Q: The target here is dUTP diphosphatase, the enzyme that breaks down dUTP and so helps keep uracil out of DNA. Target sequence: MIIRIKYFEGATRLSKISKGDWIDVYANKDMFIKEGERAMIPLGFALELPNGWEGHLAPRSSTFKTWGIIQTNSIGVVDSSYIGDNDQWHMPVFCIQGKNEQDGVKGTFIERGDKVAQFRIMEVMPSIEFEEVDTFGNKDRGGFGSTGKK
The binder is a 92-residue helical minibinder. Starting sequence: GETFLEQYLKGEKSAEEFKEYFVDLAKELPDYQNYSEAELERNAEEMVEFIASFSPQARKNLLKLASSGMTEEEALIIMNQLLQQALEAANQ

Modelled complex:
């Protein structure tokens, strides 16, 4: 599948995933986020999602440890209505535990090019109808706890 | 109304009540359907311990966020993110 992408000035270009299902994304602005405050981190791109597809934006496993920020919302779902030339993706965050200090204020520095989040795309749920049955006729997988660890 | 996360952070609900709520909620979620109750309880414990490891100011900041009119769905998203951070911290 080919998806058109528009980069904003200074943006870090996105790359193919060689492993895993998610694409790393990068901050496109130097900013200081004060501890206890919300911010919107611009990610430097707009994406022309095909009709019937949506994007899911999430923090990376290291995002909190590195910057003390969390992603705050459902803006993690970007649908195919958000495909305009100026519909830049943003990461909405809240600074829980600042890693830095500026002018006596605790907070965290975000720098352009910081790998703050990741996304994937997914087809939207198709229309479905349920057919109620008493049996599937399939063999049971069996066993609670058979799915390994964590 | 207040979310369960806000009630916990305010001290209106105990850590045990919060863990039970998380386990009960996780049983209803597709991503957790294959987890045993013991695994869910362990994950809930790790999340509580991670929040408890916050500085007093970091806990206050989290409460400030939770008090900003957060819905239960938004609170669930935050709790899932905190759990992921707790699991990463435990593996270091």
């Amino acid at each position: 599948m080919i998806i058109r992408i528009k980069y904003f000035e200074g943006a870090t270009r996105l790359s193919k995933i060689s492993k895993g299902d998610w694409i790393d994304v990068y901050a496109n602005k130097d900013m200081f986020i004060k501890e206890g405050e919300r911010a919107m981190i611009p990610l430097g791109f707009a994406l022309e999602l095909p009709n019937g597809w949506e994007g899911h934006l999430a923090p990376r496993s290291s995002t909190f440890k590195t910057w003390g920020i969390i992603q705050t919302n459902s803006i993690g779902v970007v649908d195919s209505s958000y495909i305009g030339d100026n519909d830049q993706w943003h990461m909405p965050v809240f600074c829980i535990q600042g890693k830095n200090e500026q002018d006596g204020v605790k907070g965290t520095f975000i720098e352009r090019g910081d790998k703050v989040a990741q996304f994937r795309i997914m087809e939207v749920m198709p229309s479905i109808e349920f057919e109620e049955v008493d049996t599937f006729g399939n063999k049971d997988r069996g066993g609670f706890g058979s799915t390994g660890k964590k | 109304g207040e979310t369960f996360l806000e009630q916990y952070l305010k001290g209106e609900k105990s850590a045990e009540e919060f863990k039970e709520y998380f386990v009960d909620l996780a049983k209803e979620l597709p991503d957790y359907q294959n987890y045993s109750e013991a695994e869910l309880e362990r994950n809930a414990e790790e999340m509580v311990e991670f929040i408890a490891s916050f500085s007093p100011q970091a806990r206050k900041n989290l409460l400030k966020l939770a008090s900003s009119g957060m819905t239960e769905e938004e609170a669930l998203i935050i709790m899932n993110q905190l759990l992921q951070q707790a699991l990463e911290a435990a593996n270091q």
How does that starting design sit on the target?

A: It lays helices 3, 4 and 5 against the target. The binder's Phe50 and Phe54 pack on the target's Phe64, and Phe54 also reaches Ile96. In helix 4, Asn61 hydrogen-bonds to Glu35 and to the backbone of Ile96, Lys64 bonds to the backbone of Gly36, and Leu65 packs on Ile70 and Phe94. Nearby, Ser68 hydrogen-bonds to Arg38. In helix 5, Ile78 packs on Ile70 and Thr72, Gln81 packs on Pro59 and Ile70 and bonds to the backbone of Gln71, Gln85 packs on Phe64, and Glu88 rests on Ser61. These poses and every outcome below are computed by a structure prediction model, not measured, and real binding may differ.

Q: Take L65F in helix 4 together with Q92R in the loop at the end of the binder. What happens?

A: The variant underperforms in silico, so the starting design remains the best design so far. Leu65 packs on the target's Ile70 and Phe94, while Gln92 only grazes Lys65. The model doesn't place the variant reliably, so its new contacts can't be read. Phenylalanine's bulk may suit leucine's place poorly, but the two substitutions aren't separated.

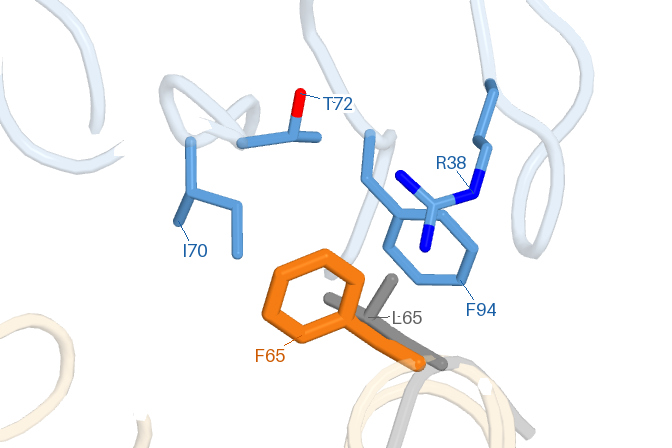
L65F on the binder, with the old side chain in gray, the new one in orange and the target's Arg38, Ile70, Thr72 and Phe94 in blue. In every panel, a dashed line is a polar contact in that particular model; the discussion ignores those that don't recur across predictions.

Q: Next, F54L in the loop before helix 4, with Q81F in helix 5?

A: There is a large predicted loss, and the best design so far stands. Phe54 packs on the target's Phe64 and Ile96; Gln81 packs on Pro59 and Ile70 and bonds to the backbone of Gln71. No dependable pose replaces these contacts. Phenylalanine's side chain can't hydrogen-bond as glutamine's does, which may contribute, though F54L could matter as much.

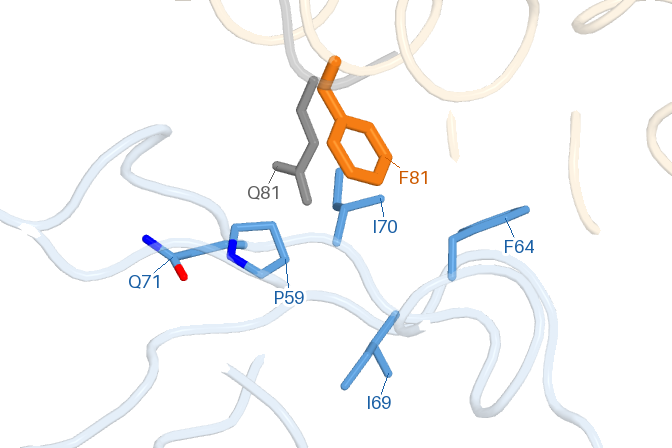
Q81F on the binder, near the target's Pro59, Phe64, Ile70 and Gln71.

Q: And Q85R with E88D, both in helix 5?

A: Predicted binding is much weaker, and the variant is set aside. Gln85 packs on the target's Phe64 and Glu88 on Ser61, but the variant's own placement is too uncertain to interpret. Q85R puts a positive charge where there was a neutral amide, and E88D keeps the charge on a shorter side chain. Either change might disturb the fit.

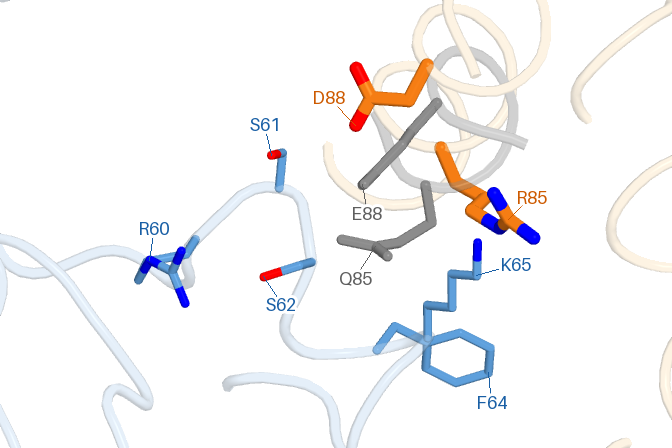
Q85R and E88D laid onto the earlier design's pose, near the target's Arg60, Ser61, Phe64 and Lys65.

Q: What of Y35W, in a loop, with L62F in helix 4?

A: Predicted affinity decreases sharply, so nothing is carried forward. Tyr35 has no lasting contact with the target, whereas Leu62 packs on Ile96. Both new side chains are larger, but with no trustworthy pose the contacts don't explain the result.

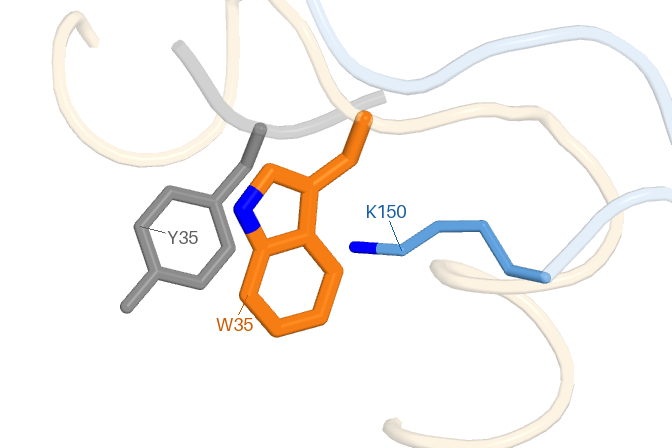
Y35W on the binder, with the target's Lys150 the only target residue drawn.

Q: R42P changes a single residue in helix 3. How does it fare?

A: Far worse in silico, leaving the best design so far unchanged. Arg42 makes no lasting contact with the target, so the cause is probably within the binder: proline tends to break helices. The model finds no reliable pose for this variant, which fits that inference.

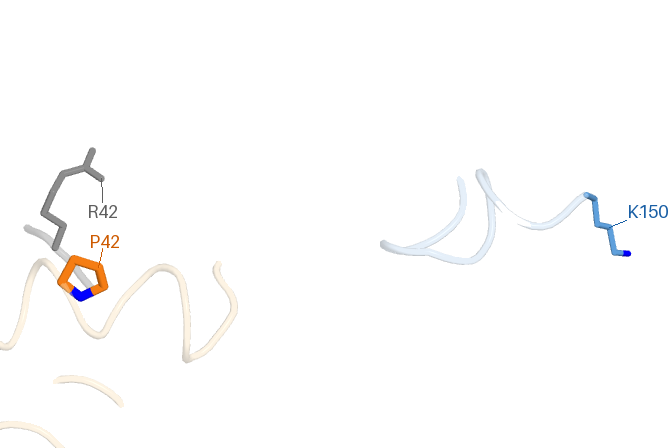
R42P on the binder, with the target's Lys150 drawn.

Q: Consider L65M in helix 4 with S68V in the loop just after it.

A: This variant brings another large predicted loss and isn't kept. Leu65 packs on the target's Ile70 and Phe94, and Ser68 hydrogen-bonds to Arg38. Valine's side chain can't make that bond, a likely part of the problem, but the pose is unclear and L65M may share the blame.

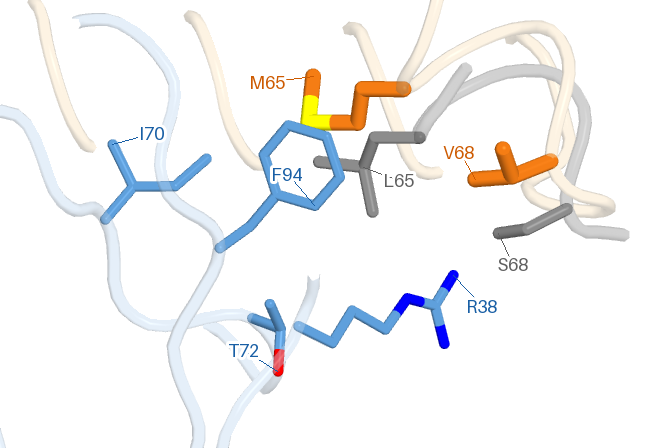
L65M and S68V on the binder, near the target's Arg38, Ile70, Thr72 and Phe94.

Q: N80L, alone, in helix 5?

A: It outperforms the starting design in silico and becomes the best design so far. Neither Asn80 nor Leu80 steadily touches the target, and Leu62 even loses its packing on Ile96. The contacts don't explain the gain; leucine may help the binder's own packing, but that is only a guess.

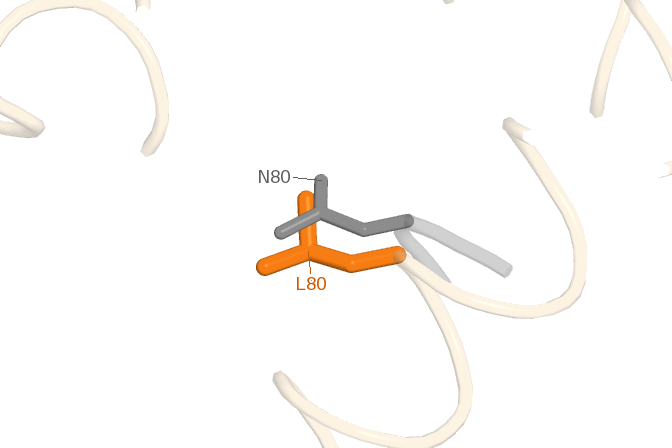
N80L on the binder, where no target residue is close enough to be drawn.

Q: On that design, try N61D in helix 4 with I78M in helix 5.

A: Predicted binding is far weaker, so the N80L design stays in front. Asn61 bonds to the target's Glu35 and to the backbone of Ile96, and packs on Gly36 and Phe94; Ile78 packs on Ile70. Aspartate would set a negative charge beside that of Glu35, a plausible source of repulsion. The variant has no reliable pose, though, and I78M is not ruled out.

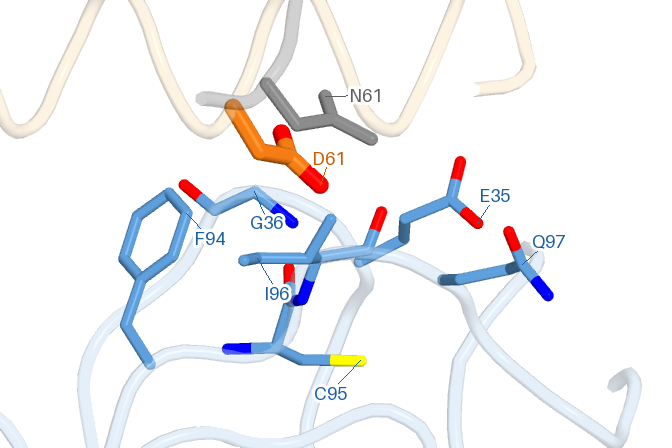
N61D laid onto the earlier design's pose, near the target's Glu35, Gly36, Phe94 and Ile96.

Q: Now A26L in helix 2 and I77D in helix 5.

A: There is a predicted gain, and both substitutions are carried forward. Position 26 has no steady target contact before or after. Ile77 packs on the target's Asn73 and Ser74; Asp77 instead hydrogen-bonds to Ser74 and to the backbone of Ile75. A polar side chain may suit this polar loop. Gln85 also gains a bond to the backbone of Ser61, but A26L could account for some of the improvement.

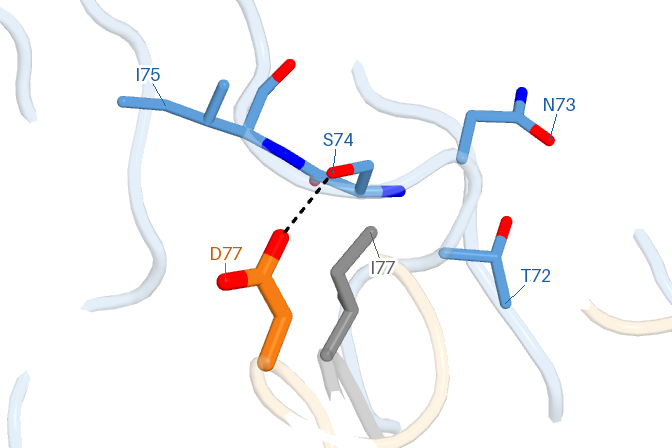
I77D on the binder, near the target's Thr72, Asn73, Ser74 and Ile75.

Q: What about E73R and E74R, at the start of helix 5?

A: The variant underperforms the best design so far, which is retained. Glu73 and Glu74 make only light contact with the target's Asn73 and Ser74. Arg73 loses even that, Arg74 keeps a light touch on the loop, and Gln81 newly packs on Ile70. Reversing two charges may cost something, but contacts this small don't settle it.

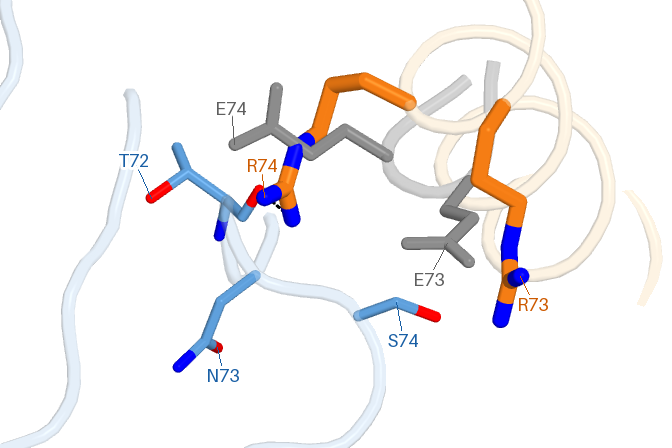
E73R and E74R on the binder, near the target's Thr72, Asn73 and Ser74.

Q: Q85E, by itself in helix 5?

A: Predicted affinity decreases, and Gln85 stays. Glu85 still packs on the target's Phe64 but loses the hydrogen bond to the backbone of Ser61. As the only substitution, it carries the loss: a neutral amide seems to suit this spot better than a negative charge. Leu65 and Asp77 also give up contacts with Ile70 and Ser74.

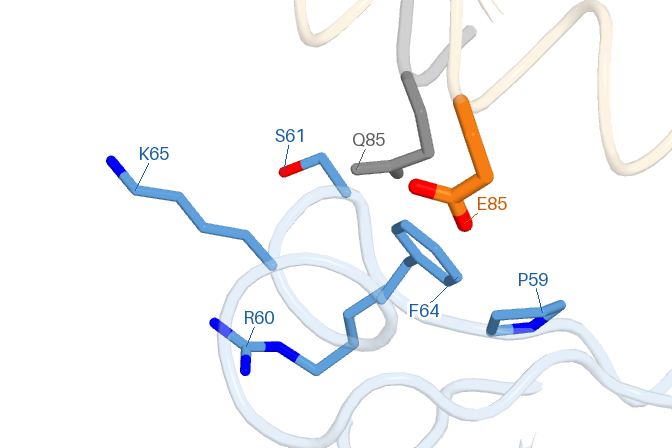
Q85E on the binder, near the target's Pro59, Arg60, Ser61, Phe64 and Lys65.

Q: And L25K, alone in helix 2?

A: Predicted binding is essentially unchanged, so the best design so far is kept as it is. Neither Leu25 nor Lys25 steadily touches the target, which fits a neutral result.

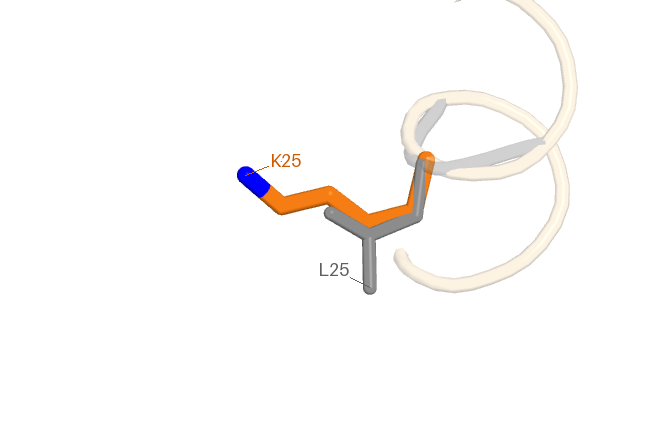
L25K on the binder, where no target residue is close enough to be drawn.

Q: Next, F4M in helix 1 with D77F in helix 5.

A: This variant outperforms in silico and becomes the best design so far. Position 4 has no steady target contact either way. Phe77 gives up aspartate's hydrogen bonds but packs on the target's Gln71, Ser74 and Ile75, while Glu73 now bonds to Ser74. The broad aromatic surface may repay the lost bonds, though F4M's share is unknown.

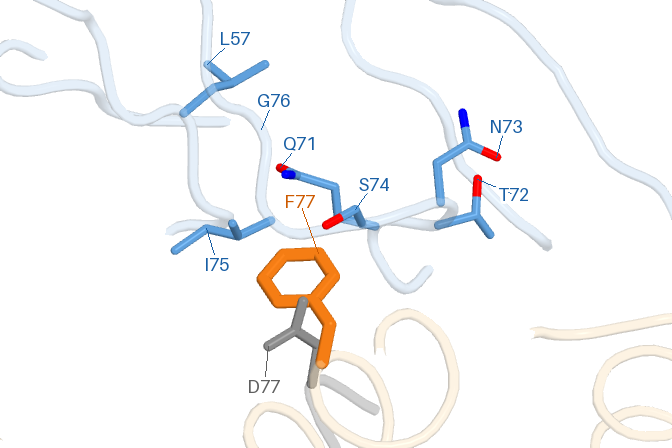
D77F on the binder, near the target's Gln71, Ser74 and Ile75.

Q: F77M in helix 5, with Q92W in the end loop?

A: A large predicted loss; Phe77 and Gln92 remain. Met77 packs only on the target's Ser74, Glu73 loses its contacts there, and Leu65 leaves Thr72. Trp92 has no steady contact, where Gln92 only grazes Lys65. Losing the aromatic ring at 77 is the likelier cause, but the pair isn't separated.

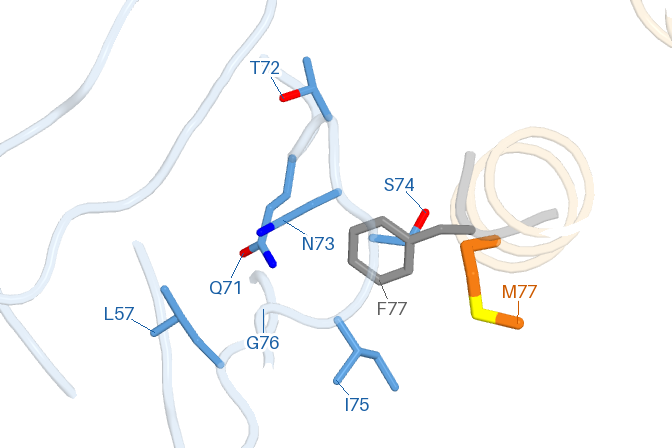
F77M on the binder, near the target's Gln71, Ser74 and Ile75.

Q: How does F77E with Q81F, both in helix 5, compare?

A: Predicted binding is much weaker, and the best design so far holds. Glu77 merely grazes the target's Asn73, and Glu73 again loses Ser74. Phe81 packs on Pro59, Phe64 and Ile70 but gives up glutamine's bond to the backbone of Gln71. Swapping an aromatic for a charge at 77 and an amide for an aromatic at 81 may both hurt.

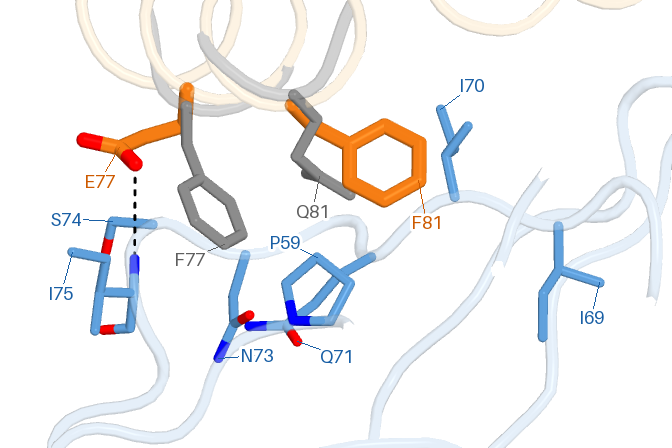
F77E and Q81F on the binder, near the target's Pro59, Ile70, Gln71, Asn73 and Ser74.

Q: L65T in helix 4 and E73L in helix 5?

A: The variant falls far behind in silico and is dropped. Leu65 packs on the target's Ile70, Thr72 and Phe94, and Glu73 hydrogen-bonds to Ser74. Threonine offers less greasy surface, and leucine's side chain can't form that bond. Without a dependable pose, their shares stay unknown.

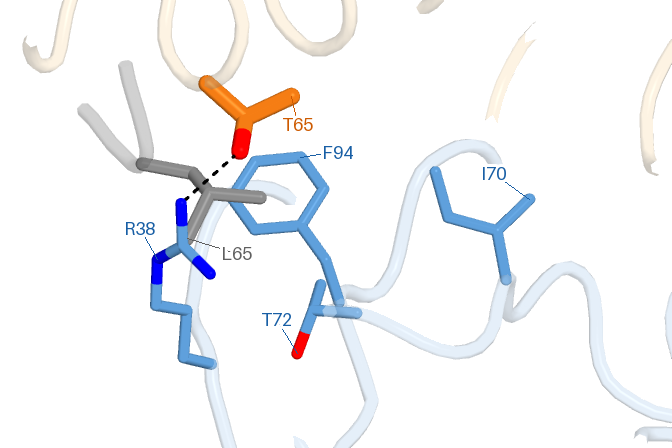
L65T on the binder, near the target's Arg38, Ile70, Thr72 and Phe94.

Q: And L65Q in helix 4 with Q81Y in helix 5?

A: Predicted affinity drops sharply, so neither is kept. Gln65 bonds to the target's Arg38 but no longer packs on Ile70. Tyr81 packs on Pro59, Phe64 and Ile70 and bonds to the backbones of Arg60 and Phe64, yet the bond to Gln71's backbone goes. Glu73 and Glu88 also lose their contacts with Ser74 and Ser61. The new contacts don't seem to make up for this, and nothing here shows which substitution costs more.

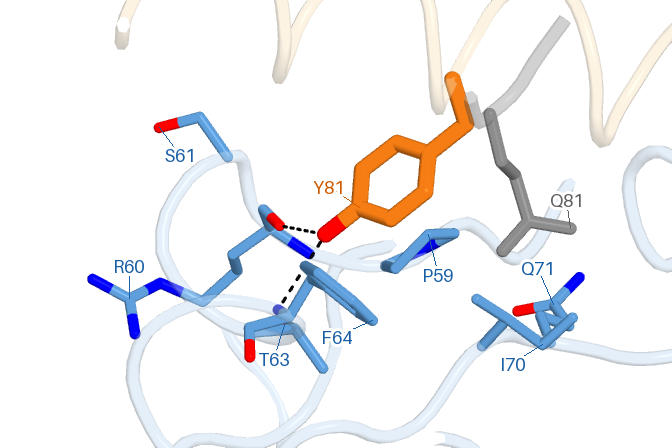
Q81Y on the binder, near the target's Pro59, Arg60, Phe64, Ile70 and Gln71.

Q: Which design comes out best overall?

A: The one carrying F4M, A26L, I77F and N80L relative to the start, with a large predicted gain over it. Of those four positions, only 77 steadily touches the target.
Final sequence: GETMLEQYLKGEKSAEEFKEYFVDLLKELPDYQNYSEAELERNAEEMVEFIASFSPQARKNLLKLASSGMTEEEALFIMLQLLQQALEAANQ

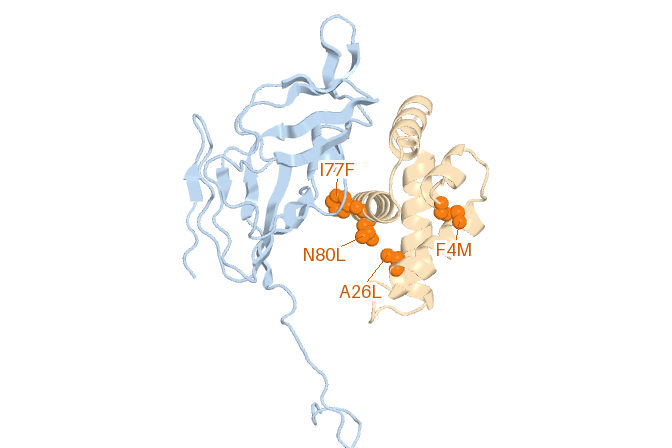
The whole final complex, with the target in pale blue, the binder in pale orange and the side chains that differ from the start as orange spheres.

Q: So what does this target want from a binder?

A: The predictions favor greasy side chains over its greasy patches: Phe50 and Phe54 on the target's Phe64, and Leu65 and Ile78 on Ile70, with Leu65 also on Phe94. Phe, Met, Thr and Gln at 65 all do worse, though always alongside another substitution. Around these patches, neutral polar side chains suit the edges. Asn61 serves Glu35 and Ile96, Ser68 serves Arg38, and Gln81 reaches Gln71's backbone; aromatics at 81 lose out each time, again never alone. Gln85 has the clearest support, since Q85E on its own is predicted to weaken binding.

At the loop around Ser74, Phe77 is favored with Glu73 beside it. Asp77 improves on isoleucine, but Met and Glu fall well short of phenylalanine, all in paired variants. Best avoided are proline in helix 3 and, more tentatively, an added negative charge near Glu35. Positions off the interface deserve attention too: N80L alone brings a predicted gain that its contacts don't explain.